Interviewer: What surface of the target does this antibody Fv cover?

Designer: It covers a patch of helices, loops and some strand on pyridoxamine 5'-phosphate oxidase from Campylobacterales, where positively charged side chains lie among polar and nonpolar ones. Every structure and binding outcome here is computed rather than measured.

Interviewer: The target sequence is: MMDLKEIAQFLDDNAPAFLATLGTCGNPRVRPIQSPLLVGDKIYFCTANTKGLFKHIKNYNDIEFCSCAKDGTFLRLRANAVFEPNLEVKKMMFKKYPYLVNLYETPQNPKFEVFYLDHLSARMQFMNGEFKLFKA

The starting Fv is: VH: EVQLLESGGGLVQPGGSLRLSCAASGFFLFDDAMTWVRQAPGKGLEWVSSIDEDGDETYYADSVKGRFTISRDNSKNTLYLQMNSLRAEDTAVYYCAKEEQFGIELDTIGLWGRGTLVTVSS VL: DIQMTQSPSSLSASVGDRVTITCRASQSVYNDLNWYQQKPGKAPKLLIYAASILLSGVPSRFSGSGSGTDFTLTISSLQPEDFATYYCQQDFNGYLTFGQGTKLEIK

Folding the sequences together gives this model.
């Protein structure tokens, strides 16, 4: 068994993760993402509302992530992404990731969005065949 | 070498049509938003049209809306601009451009083709 | 509809001069402001994005500053290869708007 703190730590240690979405064209789409932030019982990420992944999630919010450590351990997450107008989380993102100042200037930038992982399920797979699970 | 190569420009009469193509080489087009920008002789840059990576969100400058259609065929690695009802003021060099990713979080236009000349004249 | 206004429209300067070009947006674009250089007969070349971030390979004599509505491109010591036309461009809302350009000429 693992908890959200372990998941968030793995995502921090092995950034970027690779986020899969359903494209509006019907094709799978994937890109790196590197902004995990644990707040209470939710893991957040940020993006711009001008990016394709924002459109994909707004259209179909079932997503998957993969993150891999150097030793071959990998973490696979399934969730429903939910965008949230939460200025306090946006401020915490800027504090954790100072580079966001260069990209957005302020947390109030109308392009800047945060989303959390709802209905999260996760599996961490080890090279020896053992695994750990999480289900929200 | 990573390149965008425009083609299909030429001389056309007012009211006529042309189709511009922009072929990507050295990379795959399918995850990049694409843009057409034009420049009339001796004038500045004018944005014409943009299309998102999936091909279903399109944007047009007011000066071309209803006359021009942007499209893409990711399987052919090619961007298109269909230009109808051409006018003398559409005379310009047309550049194809794509977003470049600068780090994980930021996209902006960073790659331009060399342009193709469209001349609309009787 | 965001309008971008550059000043001056043209500028004469000598090699070694410090040159400043300004760009004003009709409404806040935060830091979503890019600077391009264009030489005659060539496609534009990106110099600076997100108002102040210098693209790899662009000489350090170029710098950008500003946010919101007022932006500046500075060339600290003008070189012969810097004589060109410079454009600002906003990238805030998916509609791309260029300034009218600033032509930088040898004095």
């Amino acid at each position: 068994m693992m908890d959200l703190k372990e998941i968030a730590q793995f995502l921090d240690d092995n950034a970027p993760a690779f986020l899969a979405t359903l494209g509006t064209c019907g094709n799978p789409r994937v890109r790196p993402i590197q902004s995990p932030l644990l707040v209470g019982d939710k893991i957040y990420f940020c993006t711009a509302n001008t990016k394709g992944l924002f459109k994909h999630i707004k259209n179909y919010n079932d997503i998957e992530f993969c993150s891999c450590a150097k030793d071959g351990t990998f973490l696979r997450l399934r969730a429903n992404a939910v965008f949230e107008p939460n200025l306090e989380v946006k401020k915490m993102m800027f504090k954790k990731y100072p580079y966001l100042v260069n990209l957005y200037e302020t947390p109030q930038n109308p392009k800047f969005e945060v989303f959390y992982l709802d209905h999260l399920s996760a599996r961490m797979q080890f090279m020896n065949g053992e695994f750990k699970l999480f289900k929200a | 070498e990573v390149q965008l190569l425009e083609s299909g420009g030429g001389l056309v009469q007012p009211g006529g049509s042309l189709r511009l193509s922009c072929a990507a080489s050295g990379f795959f087009l399918f995850d990049d938003a694409m843009t057409w920008v034009r420049q009339a002789p001796g004038k500045g840059l004018e944005w014409v049209s943009s299309i998102d990576e999936d091909g279903d969100e399109t944007y047009y400058a007011d000066s071309v809306k209803g006359r021009f259609t942007i499209s893409r065929d990711n399987s052919k690695n090619t961007l298109y601009l269909q230009m109808n009802s051409l006018r003398a003021e559409d005379t310009a060099v047309y550049y194809c451009a794509k977003e470049e990713q600068f780090g994980i979080e930021l996209d902006t236009i960073g790659l331009w083709g060399r342009g193709t000349l469209v001349t609309v004249s009787s | 509809d965001i309008q971008m206004t550059q000043s001056p429209s043209s500028l004469s300067a000598s090699v070694g001069d410090r040159v400043t070009i300004t760009c004003r947006a009709s409404q806040s674009v935060y830091n979503d402001l890019n600077w391009y250089q264009q030489k005659p007969g060539k496609a534009p070349k990106l110099l600076i994005y997100a108002a102040s971030i210098l693209l790899s390979g662009v000489p350090s004599r170029f710098s950008g500053s500003g946010s919101g509505t007022d932006f500046t491109l500075t060339i600290s010591s003008l070189q012969p290869e810097d004589f060109a036309t410079y454009y600002c461009q906003q990238d805030f809302n998916g509609y791309l708007t260029f300034g009218q350009g600033t032509k930088l000429e040898i004095k």

HC and LC mark the binder's heavy and light chains, each numbered sequentially. What does the swap LC Y30F do?

Designer: This CDR-L1 tyrosine rests against target N109 and P110. With phenylalanine, computed binding is about the same, so the starting design remains the incumbent, our best so far. The ring keeps those contacts and reaches target T106, suggesting that the hydroxyl is dispensable.

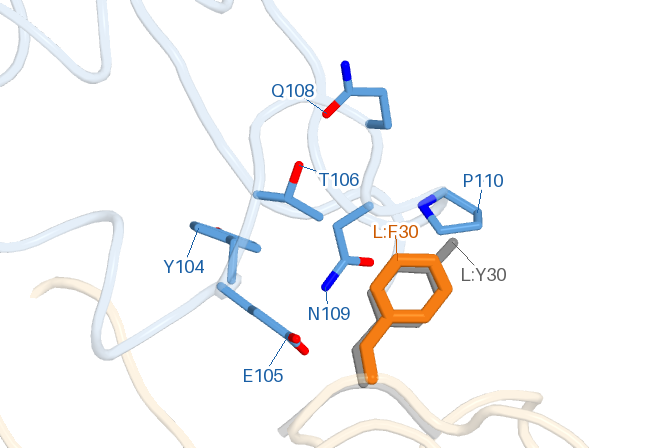
LC Y30F near target T106, N109 and P110, with the old side chain gray, the new one orange and target residues blue. The close-ups each come from a single predicted structure, whose polar contacts are dashed; the text follows the consensus of the predictions, so the two can differ.

Interviewer: What about HC D54N?

Designer: The CDR-H2 aspartate forms salt bridges with target R29 and K55, hydrogen-bonds to T24 and H56, and touches C25. The swap is predicted to impair binding and is dropped. The variant has no reliable pose, but asparagine is similar in size and neutral, so the lost charge is a likely cause.

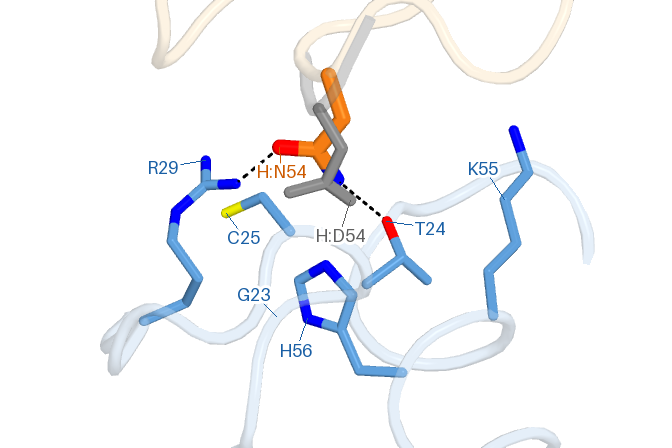
HC D54N near target T24, C25, R29, K55 and H56.

Interviewer: And HC D52A together with LC Y30S?

Designer: HC D52, in CDR-H2, pairs with target K55, while LC Y30 lies on target N109 and P110. Computed binding goes down sharply, and the incumbent stays. The new contacts are uncertain. Losing both a salt bridge and ring packing could explain it, though this variant cannot separate them.

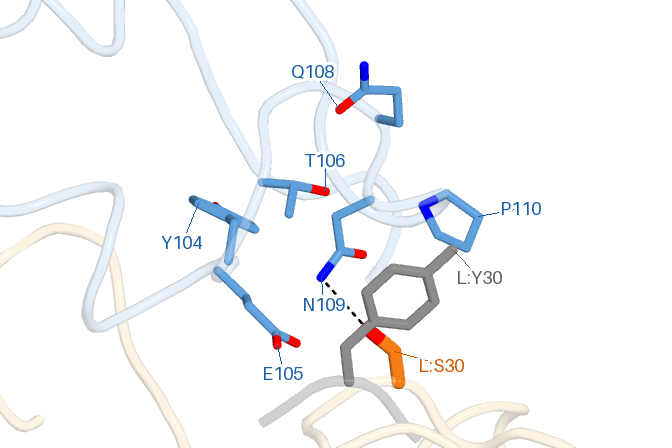
LC Y30S near target T106, N109 and P110.

Interviewer: What happens with LC Y30S alone?

Designer: The same ring on target N109 and P110 is replaced. The modelled interface deteriorates, though less than with the pair, and the swap is rejected. No dependable pose emerges, but serine is probably too small to cover the loop as either aromatic does. The comparison implies that HC D52A adds its own penalty.

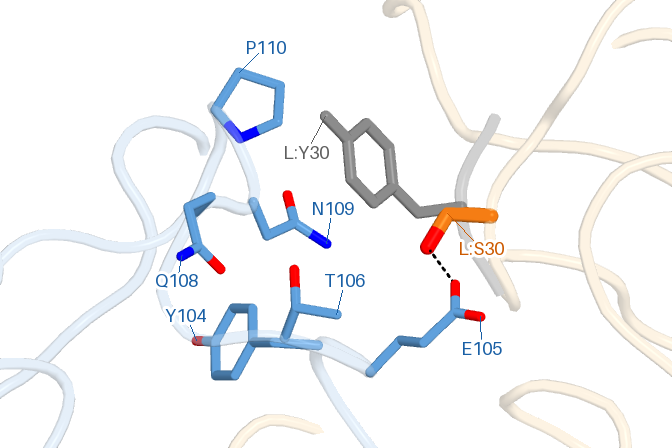
LC Y30S beside target E105, N109 and P110.

Interviewer: How does LC I53L fare?

Designer: This CDR-L2 isoleucine leans on target N102. Predicted binding holds level, leaving the incumbent in place. Leucine meets the same residue, so either branching pattern seems to fit.

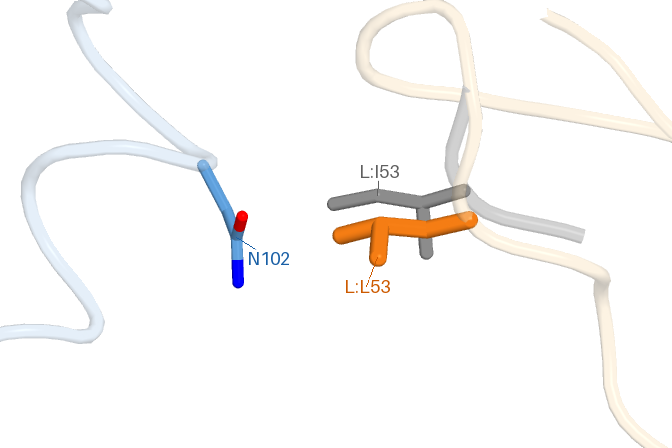
LC I53L beside target N102.

Interviewer: And HC E57D?

Designer: The glutamate, in CDR-H2, sits against target K55. Computed binding hardly moves, and the swap is left behind. Aspartate forms a salt bridge with that lysine, perhaps adding little because HC D52, D54 and D56 already pair with it.

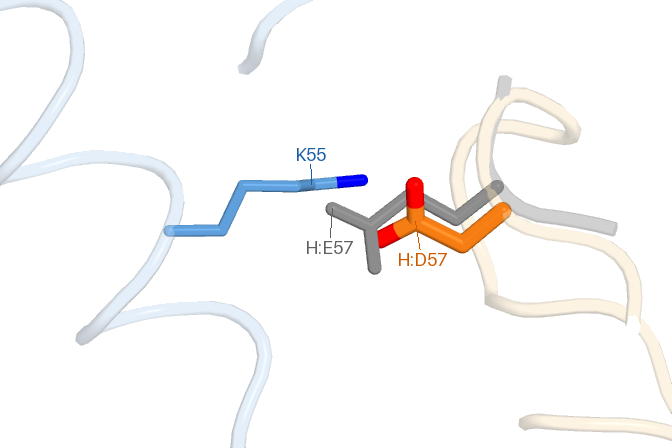
HC E57D beside target K55.

Interviewer: What comes of LC F92L?

Designer: In CDR-L3, the phenylalanine covers target P110 and K111. The modelled interface is about as good, so the incumbent stands. Leucine covers both too, suggesting that aromaticity is unnecessary here. Elsewhere, LC N31 gains contact with target E105, and LC D91 trades its backbone hydrogen bond to target K111 for a salt bridge.

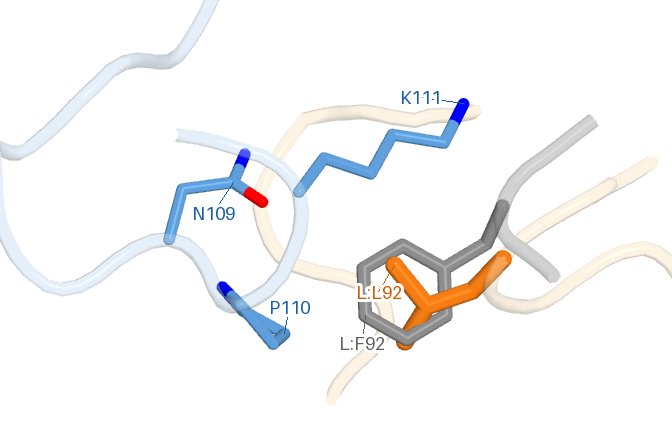
LC F92L near target N109, P110 and K111.

Interviewer: What about HC L106V with LC D32Y?

Designer: HC L106, in CDR-H3, contacts target L103, and LC D32, in CDR-L1, forms a salt bridge with target K111. Predicted binding is essentially unchanged, and neither swap is kept. Valine only grazes target K51 and L103, while tyrosine lies against K111 without the charge pairing. A new backbone hydrogen bond from LC F92 to that lysine may compensate, although HC D54 also loses touch with target C25.

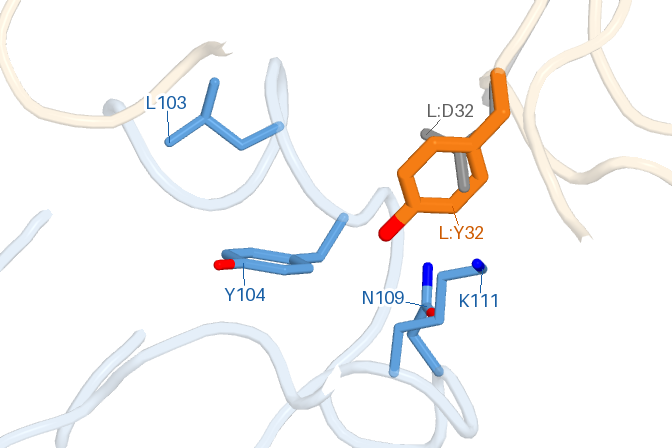
LC D32Y near target L103, Y104, N109 and K111.

Interviewer: What does HC E105D do?

Designer: This CDR-H3 glutamate nestles against target Y99 and L103, with a backbone hydrogen bond to K51. Computed binding stays similar, so the incumbent remains. Aspartate holds on to target K51 and Y99, loses L103 and hydrogen-bonds to Q34, plausibly an even trade.

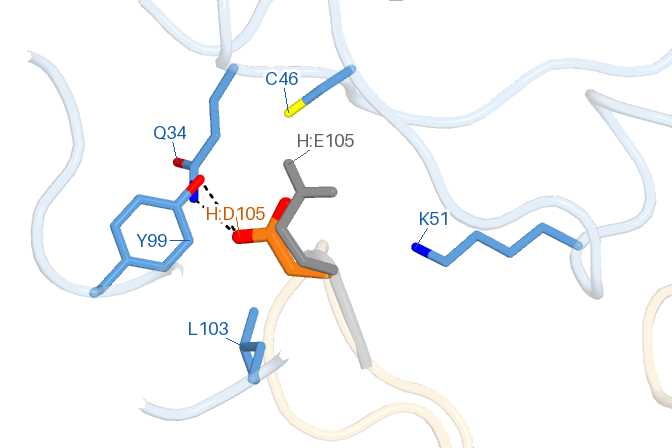
HC E105D near target Q34, K51, Y99 and L103.

Interviewer: And LC A50M?

Designer: The CDR-L2 alanine scarcely reaches target N102. Computed binding goes up, making this variant the incumbent. Methionine settles against target L103, where its longer, flexible side chain probably buries nonpolar surface that alanine cannot reach.

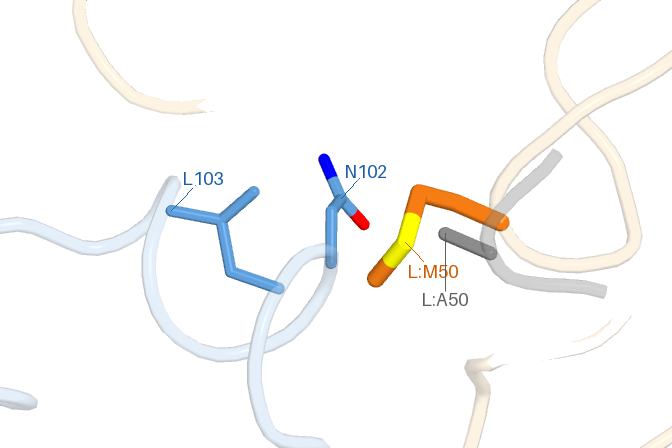
LC A50M beside target N102 and L103.

Interviewer: What about its neighbour, LC A51R?

Designer: That alanine has no lasting contact with the target. The swap makes no clear difference to predicted binding and is set aside. Arginine finds no steady partner either, presumably because the position is too remote. The hydrogen bond from framework LC S67 to target E105 disappears without evident cost.

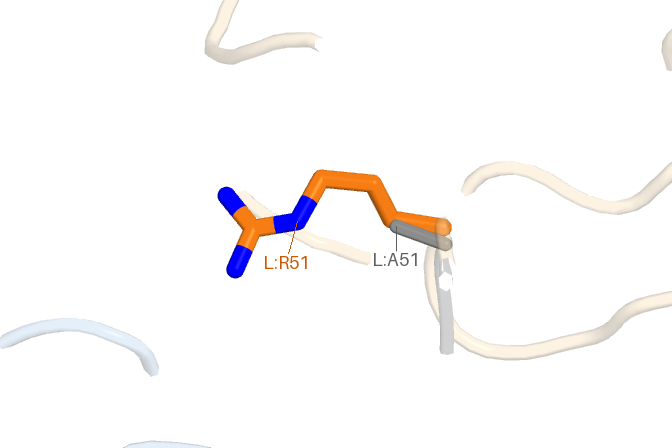
LC A51R, with no target residue close enough to be drawn.

Interviewer: How does HC E105D fare with LC M50 present?

Designer: Here the glutamate hydrogen-bonds to target Q34 and Y99, besides its earlier contacts with K51, Y99 and L103. Again the modelled interface holds steady, and glutamate stays. Aspartate reproduces all these interactions, so the site apparently accepts either length.

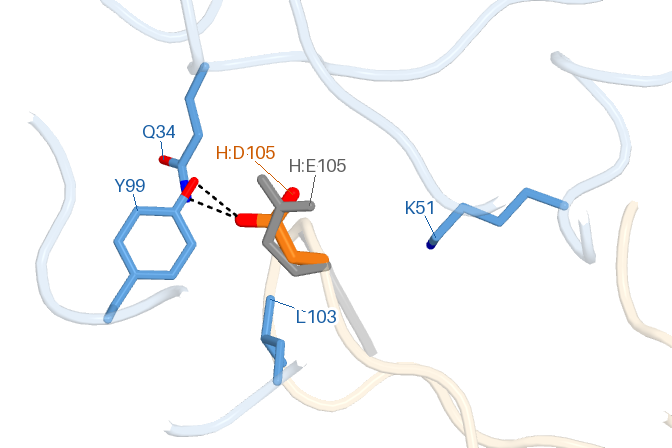
HC E105D among target Q34, K51, Y99 and L103.

Interviewer: And HC E57S combined with HC L106V?

Designer: In the incumbent, HC E57 rests on target K55, and HC L106 just brushes target K51. The pair is predicted to improve binding, and both swaps carry forward. Serine makes only faint contact with target K55, as valine does with K51 and L103, so the contacts don't explain the gain. Neither swap appears alone, so neither can take the credit.

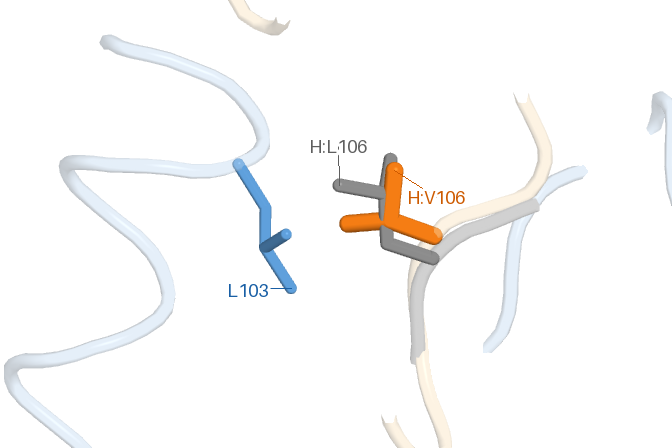
HC L106V beside target L103.

Interviewer: What follows from HC D56T?

Designer: This CDR-H2 aspartate hydrogen-bonds to target T24 and pairs with K55. Computed binding is much the same, and the incumbent is retained. Threonine keeps the hydrogen bond and presses against T24, but both it and HC D54 now lack salt bridges to target K55. Added contacts, from HC F30 to target N27 and R29 and from HC D54 to the target T24 backbone, may offset that.

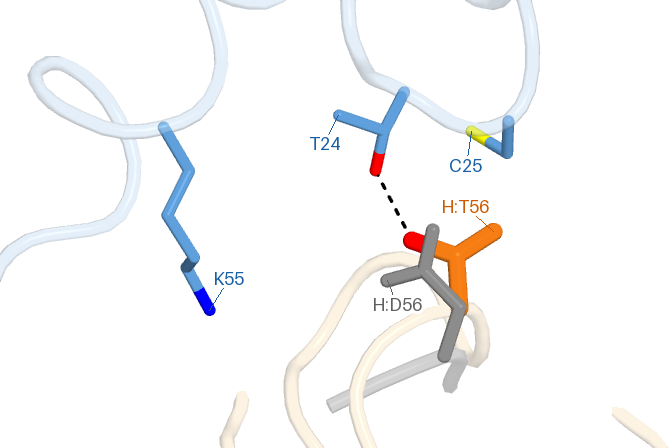
HC D56T near target T24, C25 and K55.

Interviewer: And LC G94R?

Designer: The CDR-L3 glycine makes no persistent target contact. With arginine the modelled interface improves, and this variant becomes the incumbent. The new residue hydrogen-bonds to the backbone of target N49 and T50 and lies against T50, while HC D54 gains packing with target H56. Arginine's reach and hydrogen-bond donors probably let it engage backbone carbonyls in that loop.

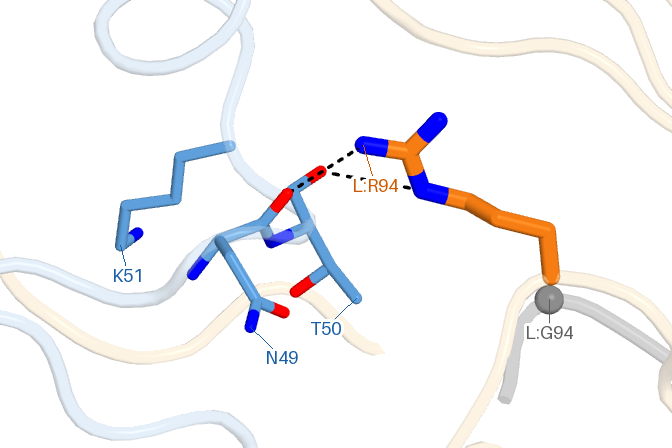
LC G94R near target N49, T50 and K51.

Interviewer: Which design comes out best overall?

Designer: The one carrying HC E57S, HC L106V, LC A50M and LC G94R. Its computed binding is far better than the start's, and its interface is predicted with confidence.

Its sequence is: VH: EVQLLESGGGLVQPGGSLRLSCAASGFFLFDDAMTWVRQAPGKGLEWVSSIDEDGDSTYYADSVKGRFTISRDNSKNTLYLQMNSLRAEDTAVYYCAKEEQFGIEVDTIGLWGRGTLVTVSS VL: DIQMTQSPSSLSASVGDRVTITCRASQSVYNDLNWYQQKPGKAPKLLIYMASILLSGVPSRFSGSGSGTDFTLTISSLQPEDFATYYCQQDFNRYLTFGQGTKLEIK

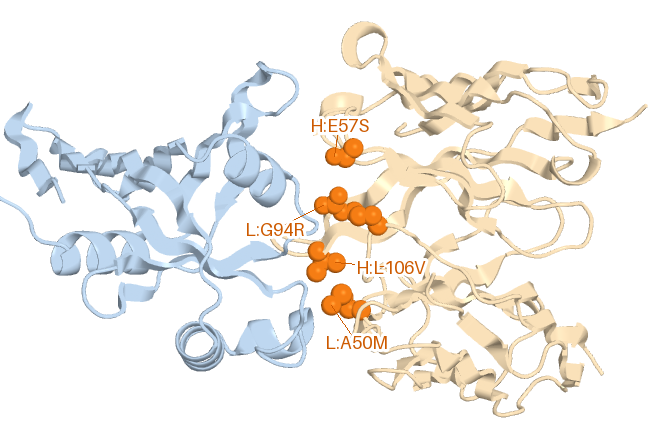
The final complex, with the target pale blue, the binder pale orange and side chains that differ from the start as orange spheres.

Interviewer: So what does this target want from a binder?

Designer: The predictions favor acidic side chains at HC 52 and 54, facing the target's basic patch of K55 and R29. They also favor an aromatic ring at LC 30 over target N109 and P110, a long nonpolar residue at LC 50 against target L103, and arginine at LC 94 reaching the target N49 and T50 backbone. HC S57 and V106 are supported only as a pair, with the serine hydrogen-bonding to target K55 in the final model.

HC I104, against target P16, P32 and Q34, and HC D107, paired with target K51, also form the interface, though no variant probes them. Conservative swaps look tolerated at LC 53, LC 92 and HC 105. The predictions argue against neutralizing HC D54, probably HC D52 too, and against shrinking LC Y30 to a small polar residue.